# Mutating a minibinder against a Pseudomonadota aldo/keto reductase

The starting design was an 80-residue minibinder that rested a strand and two helices against an aldo/keto reductase from Pseudomonadota, possibly a single domain of it. All structures and binding outcomes here were computed, not measured.

Target sequence: MADEILAEAGYRVEGIQNHYSLLYRSSEQAGILDYCHDHGISFFAYMVLEQGALTGKYSPENPLPHGSIRAKIYNGMLAQLRDLTEKLAAIGQSHGATASDVAIAWAIAKGTTPIVGITKSHHIDGLLRAKGIVLTSEEIAELETLADAANVNTRGVWEREM

Starting design: SHNRRFEILPTGGSEPAVVVDGDKLTVRFRKKGEKRWELIKEMDANNVTAKDLEKIVERLRARGVSDTSISIVLFLVVFH

Modelled complex:
Amino acid sequence: MADEILAEAGYRVEGIQNHYSLLYRSSEQAGILDYCHDHGISFFAYMVLEQGALTGKYSPENPLPHGSIRAKIYNGMLAQLRDLTEKLAAIGQSHGATASDVAIAWAIAKGTTPIVGITKSHHIDGLLRAKGIVLTSEEIAELETLADAANVNTRGVWEREM
Amino acid sequence: SHNRRFEILPTGGSEPAVVVDGDKLTVRFRKKGEKRWELIKEMDANNVTAKDLEKIVERLRARGVSDTSISIVLFLVVFH
Repeated sequence: MADEILAEAGYRVEGIQNHYSLLYRSSEQAGILDYCHDHGISFFAYMVLEQGALTGKYSPENPLPHGSIRAKIYNGMLAQLRDLTEKLAAIGQSHGATASDVAIAWAIAKGTTPIVGITKSHHIDGLLRAKGIVLTSEEIAELETLADAANVNTRGVWEREM
Repeated sequence: SHNRRFEILPTGGSEPAVVVDGDKLTVRFRKKGEKRWELIKEMDANNVTAKDLEKIVERLRARGVSDTSISIVLFLVVFH
């Protein structure tokens, strides 16, 4: 029996892949998220964690390792991100999860499919934890407000080199 | 609960698929141009573990599936 013809009555996963995070919401602002939702198109969000800047691991007191392209892009904004990353961590703590898990849960709540790095086992575990996080509309609004208040620019040359 | 089936059809590449059939969840793989599906992993749809996900990554990567497509497969497996 040809399984392709007979066995697969499920959804075909087709979509677009764009940068999307608490700090980079241009696809949402342009109406692309709504368009994808309305037309059954998957939105695959990459850079959801802003290369670690949204993990809560880094701060002005513990910055990204000097000399890397990541450090050049993100170290100057870490102080501005403090309120956001602390809120992510606080929400995570109430769910037995990390700031990273909450950022992933946020992207899911916005209707996206986050593309997280899978080569590391802690990212796999994070996906399982994020499944258990149901953010309230109030939590979503707080995160988005703090992200806006950070007033950072994550659009740059690396966006075009990706 | 419904039986739901999903296919991942990455552009120009191999075709992983996720199938939910009652309490059974399977990840399958088909080479471009082939009609037969190869079983990658079968698991309890109500108890997906990190070890299940690690095996899926290992086996799909060994078959040339991109990390992007594998991430989509993992999302579907976890959030089915």

The binder's first strand paired with the backbone of a target loop at Tyr11 and Val13. Its helices covered a largely hydrophobic target surface that included Phe44, Ile108, Ile115, Ile118, Ile124, Leu127 and Leu128. Each variant was made from, and compared with, the best design so far, called the parent.

## Arg5→Tyr and Ser71→Ile

Binder Arg5, in the first strand, hydrogen-bonded to the backbone of target Ala7 and Tyr11. Ser71, in the second helix, touched target Ile115 and hydrogen-bonded to the Val116 backbone. Introducing both mutations was predicted to lower binding. No reliable pose emerged. Losing the serine hydroxyl may have mattered, but its effect was not isolated.

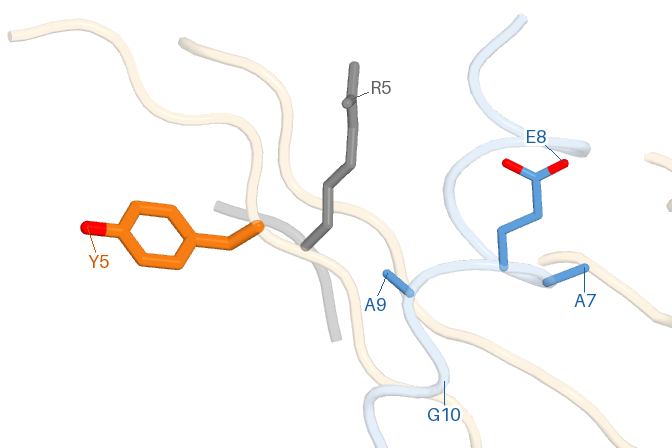
Arg5→Tyr, with the old side chain gray, the new one orange, and target Ala7, Glu8, Ala9 and Gly10 blue. Throughout, dashed lines are the polar contacts of just the one model drawn; the discussion ignores those that don't recur across predictions.

## Arg5→Asn

Binder Arg5, which lay against target Ala7, was next changed alone. Engineered into the parent, the mutation roughly preserved predicted binding and was not kept. Asn5 touched target Gly10 and retained the backbone bond to Tyr11, suggesting that the arginine side chain was dispensable.

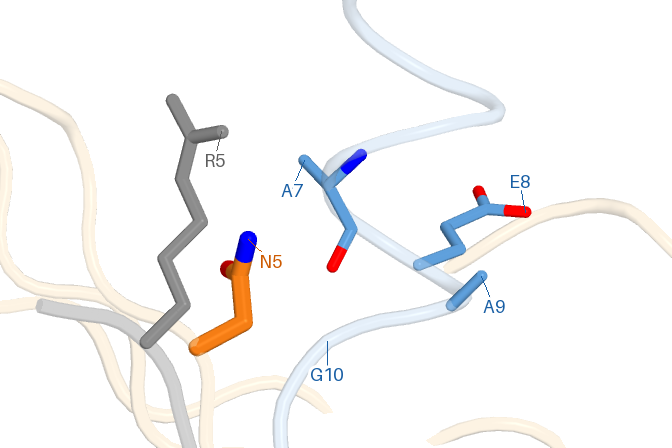
Arg5→Asn beside target Ala7 through Gly10.

## Phe79→Glu

Phe79, ending the binder's second helix, nestled against target Ile108, Leu127 and Lys131. With glutamate introduced, predicted affinity fell sharply. The binder could not be placed confidently. A carboxylate probably suited this greasy site poorly, despite the nearby lysine.

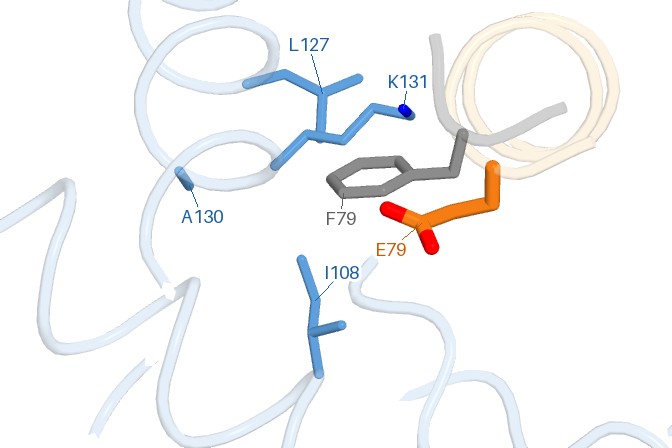
Phe79→Glu beside target Ile108, Leu127, Ala130 and Lys131.

## Trp37→Lys

Trp37, in a binder loop, only grazed target Glu4. The variant was predicted to be about on par with the parent, which stayed. Lys37 found no lasting contact, the pose shifted, and binder Ser71 lost its packing against target Ile115. The tryptophan apparently contributed little at this stage.

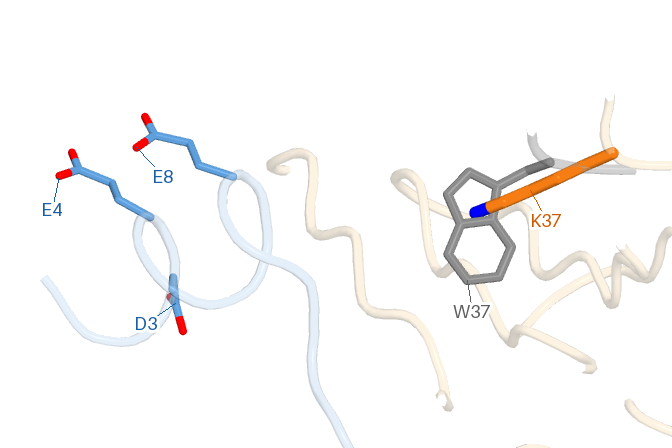
Trp37→Lys near target Asp3, Glu4 and Glu8.

## Val78→Ala

Val78, in the binder's second helix, touched target Leu127, Leu128 and Lys131, and its backbone hydrogen-bonded to that lysine. Introducing alanine was predicted to weaken binding. No dependable pose remained, but a lone methyl group probably covered the leucines too sparsely.

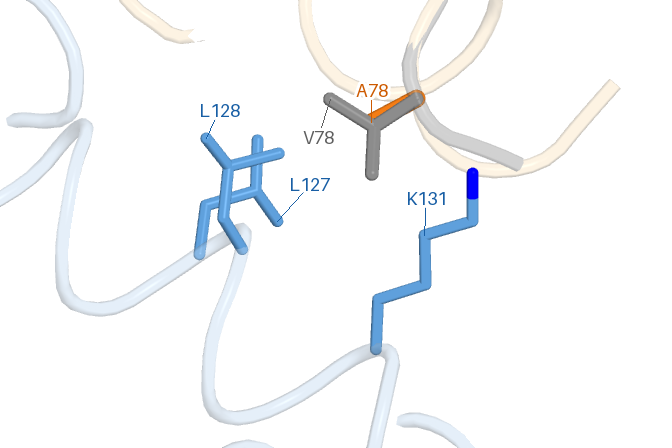
Val78→Ala beside target Leu127, Leu128 and Lys131.

## Phe6→Val

Phe6, in the binder's first strand, leaned on target Tyr11. Engineered into the parent, the mutation greatly tightened predicted binding and was carried forward. In a shifted pose, Val6 touched target Gly10 and paired with the Tyr11 backbone. Binder Ile8 gained backbone bonds to target Tyr11 and Val13, plus packing against Arg12. The smaller, strand-favoring valine probably let the backbones pair more effectively.

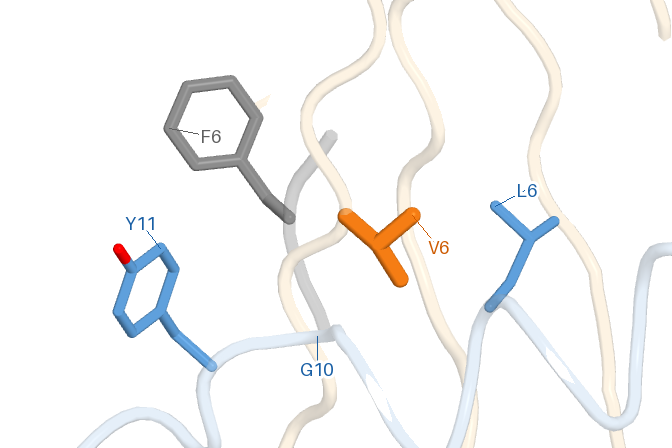
Phe6→Val beside target Leu6, Gly10 and Tyr11.

## Val57→Ile and Ile72→Phe

Val57, in the binder's first helix, touched target Ile118, while Ile72, in the second, met target Phe44 and Ile115. With both mutations introduced, computed affinity dropped steeply. The pose became uncertain. Either larger side chain could have crowded an already snug surface.

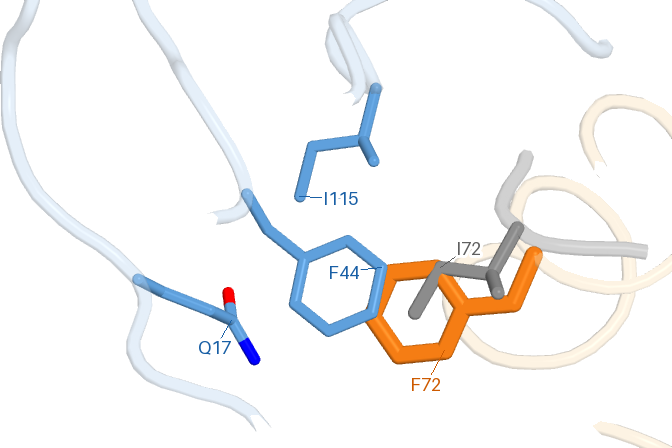
Ile72→Phe near target Gln17, Phe44 and Ile115.

## Glu58→Lys

Glu58, in the binder's first helix, had no consistent target contact. The variant was expected to bind much like the parent and was not kept. Lys58 also stayed clear, probably explaining the tolerated charge reversal, although binder Ile8 picked up target Gly10.

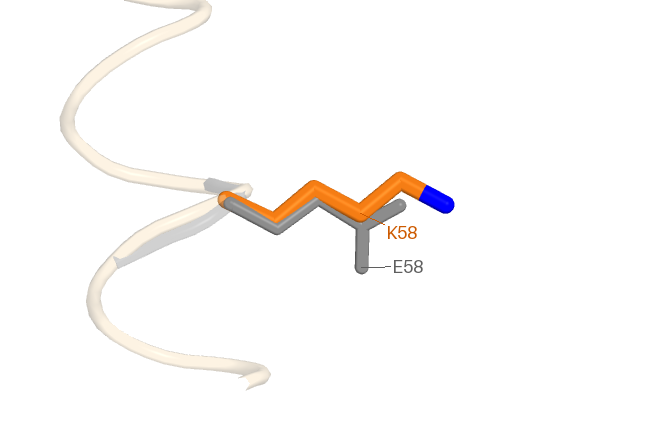
Glu58→Lys, with no target residue near enough to draw.

## Ile8→Trp

Binder Ile8 paired with the backbone of target Tyr11 and Val13 and rested against Arg12. Introducing tryptophan was predicted to reduce binding. Trp8 kept the Arg12 and Val13 contacts but lost the Tyr11 bond. Target Arg12 also lost its salt bridge to binder Glu15 and its proximity to the like-charged binder Arg30. The bulky ring may have disturbed the strand's fit.

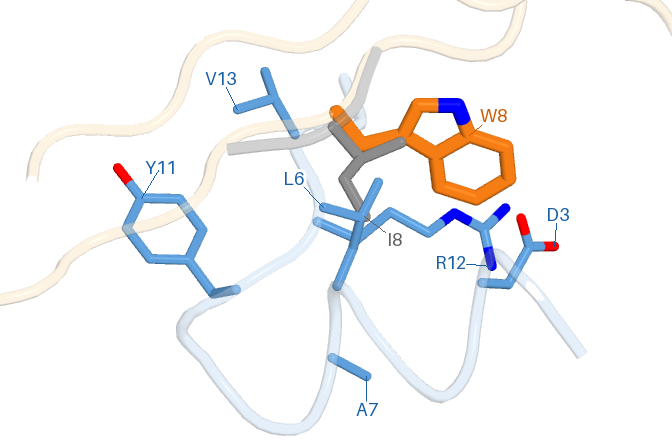
Ile8→Trp among target residues including Tyr11, Arg12 and Val13.

## Leu53→Pro and Asp67→Pro

Leu53, in the binder's first helix, covered target Ile124 and Leu128, and Asp67, in the second, touched target Ile118. Engineered into the parent, the prolines greatly loosened modelled binding. No trustworthy pose resulted. Proline lacks the amide hydrogen used in helical bonding, so either mutation could have distorted a helix besides altering its packing.

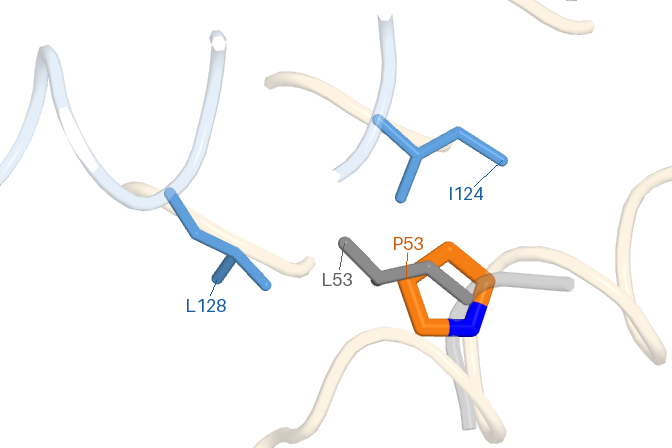
Leu53→Pro beside target Ile124 and Leu128.

## Phe79→Met

Binder Phe79 still bridged target Ile108, Leu127 and Lys131. With methionine introduced, predicted affinity fell far below the parent's. Met79 reached only Lys131. Taken with the glutamate variant, this suggested that the site needed the ring's bulk and shape as well as hydrophobicity.

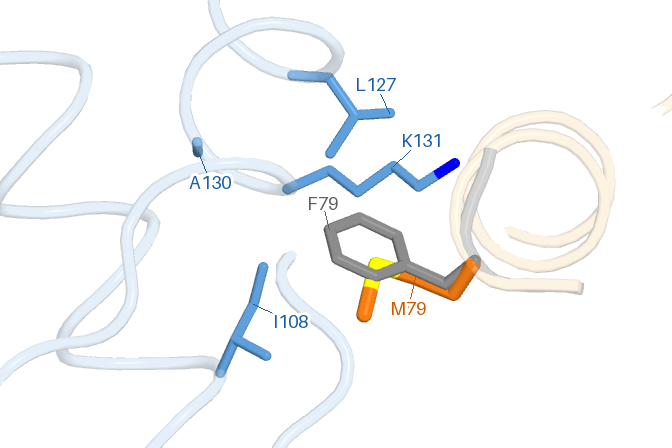
Phe79→Met beside target Ile108, Leu127, Ala130 and Lys131.

## Arg36→Lys and Asp52→His

Neither Arg36, in a binder loop, nor Asp52, in its first helix, held a stable target contact. The variant was predicted to bind more tightly and became the parent. Lys36 merely brushed target Glu4, and His52 stayed clear. Elsewhere, binder Ile8 gained target Gly10, and binder Thr68 gained target Ile115. The mutated residues' own contacts did not explain the improvement.

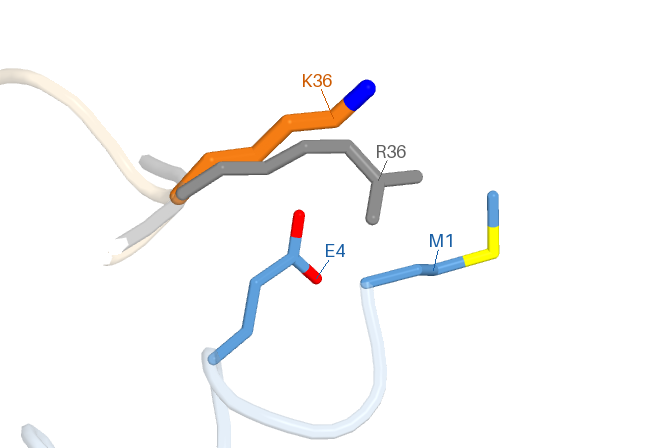
Arg36→Lys near target Met1 and Glu4.

## Ser14→Asn and Arg28→Tyr

Ser14, in the binder's second strand, had no regular target partner, whereas Arg28, in the third, formed a salt bridge with target Asp3. Introducing the pair was predicted to lower binding. Asn14 remained unengaged, and Tyr28 lay against target Ala2 and Leu6. Binder Arg4 and Trp37 gained contacts, but binder Val6, Ile8 and Pro10 lost packing against target Leu6, Ala7 and Arg12, respectively. The missing salt bridge was a plausible cause, though not isolated.

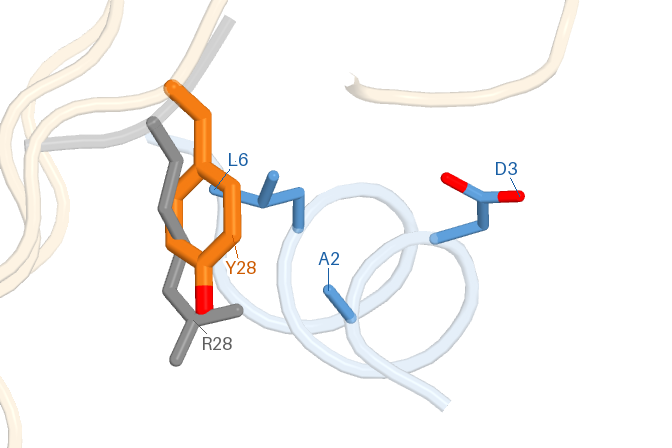
Arg28→Tyr beside target Ala2, Asp3 and Leu6.

## Ile8→His

Binder Ile8 now touched target Ala7, Gly10 and Arg12 while pairing with Tyr11 and Val13. Engineered into the parent, histidine loosened predicted binding. The pose moved, His8 retained only Arg12, and binder Val6 lost target Leu6, Gly10 and Tyr11. New packing by binder Glu7 and Leu74 apparently did not compensate. As with tryptophan, replacing the β-branched side chain with a ring seemed to undermine backbone pairing.

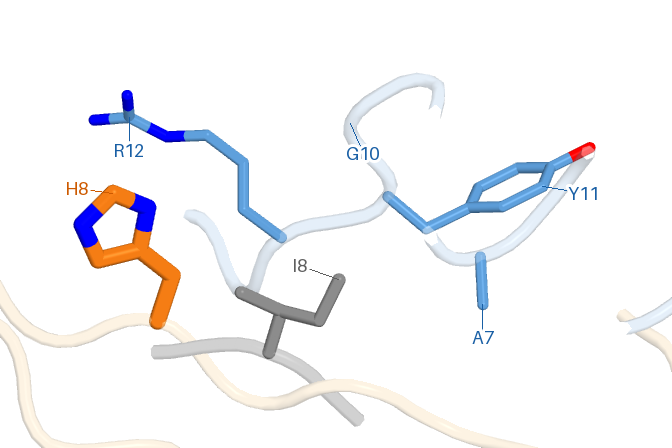
Ile8→His beside target Ala7, Gly10, Tyr11 and Arg12.

## Glu7→Lys and Glu54→Leu

Glu7, in the binder's first strand, skimmed target Tyr11 and Val13, and Glu54, in its first helix, lightly met target Ser121 and Ile124. With both mutations introduced, predicted affinity rose, and they were kept. Lys7 remained marginal, while Leu54 settled against target Ser121. Binder Arg28 gained packing with target Leu6, as did binder Ile72 with target Ile115. Leucine may have extended the hydrophobic face, but neither mutation was tested alone.

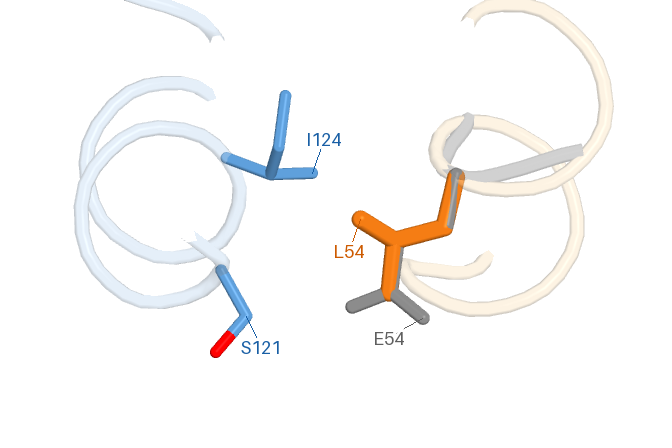
Glu54→Leu beside target Ser121 and Ile124.

## The resulting design and what the predictions favored

The best design carried Phe6→Val, Glu7→Lys, Arg36→Lys, Asp52→His and Glu54→Leu. It had a confidently modelled interface and far better predicted binding than the start.

Final design: SHNRRVKILPTGGSEPAVVVDGDKLTVRFRKKGEKKWELIKEMDANNVTAKHLLKIVERLRARGVSDTSISIVLFLVVFH

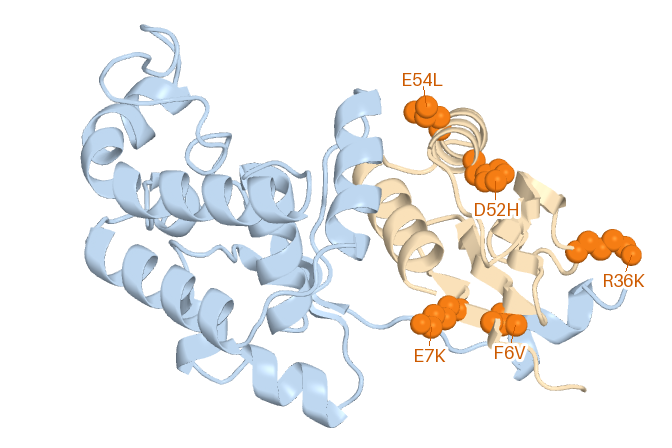
The final complex, with the target pale blue, the binder pale orange and the mutated side chains as orange spheres.

The predictions favored compact, β-branched residues at binder positions 6 and 8, supporting backbone pairing with target Tyr11 and Val13; rings fared worse at both. Alongside, binder Glu15 and Arg28 supplied complementary charges for target Arg12 and Asp3.

On the binder's helices, they favored aromatic Phe79 against target Ile108 and Leu127, and valine over alanine at position 78. Binder Leu53, Val57, Ile70, Ile72 and Phe75 filled out the hydrophobic face, with Ser71 bonding to the target backbone. Binder positions 5 and 58 tolerated the single changes tried. The predictions argued against shrinking Val78 or losing the Phe79 ring and, from paired mutations only, against helical prolines, extra bulk at positions 57 and 72, and giving up the polar contacts of Ser71 or Arg28.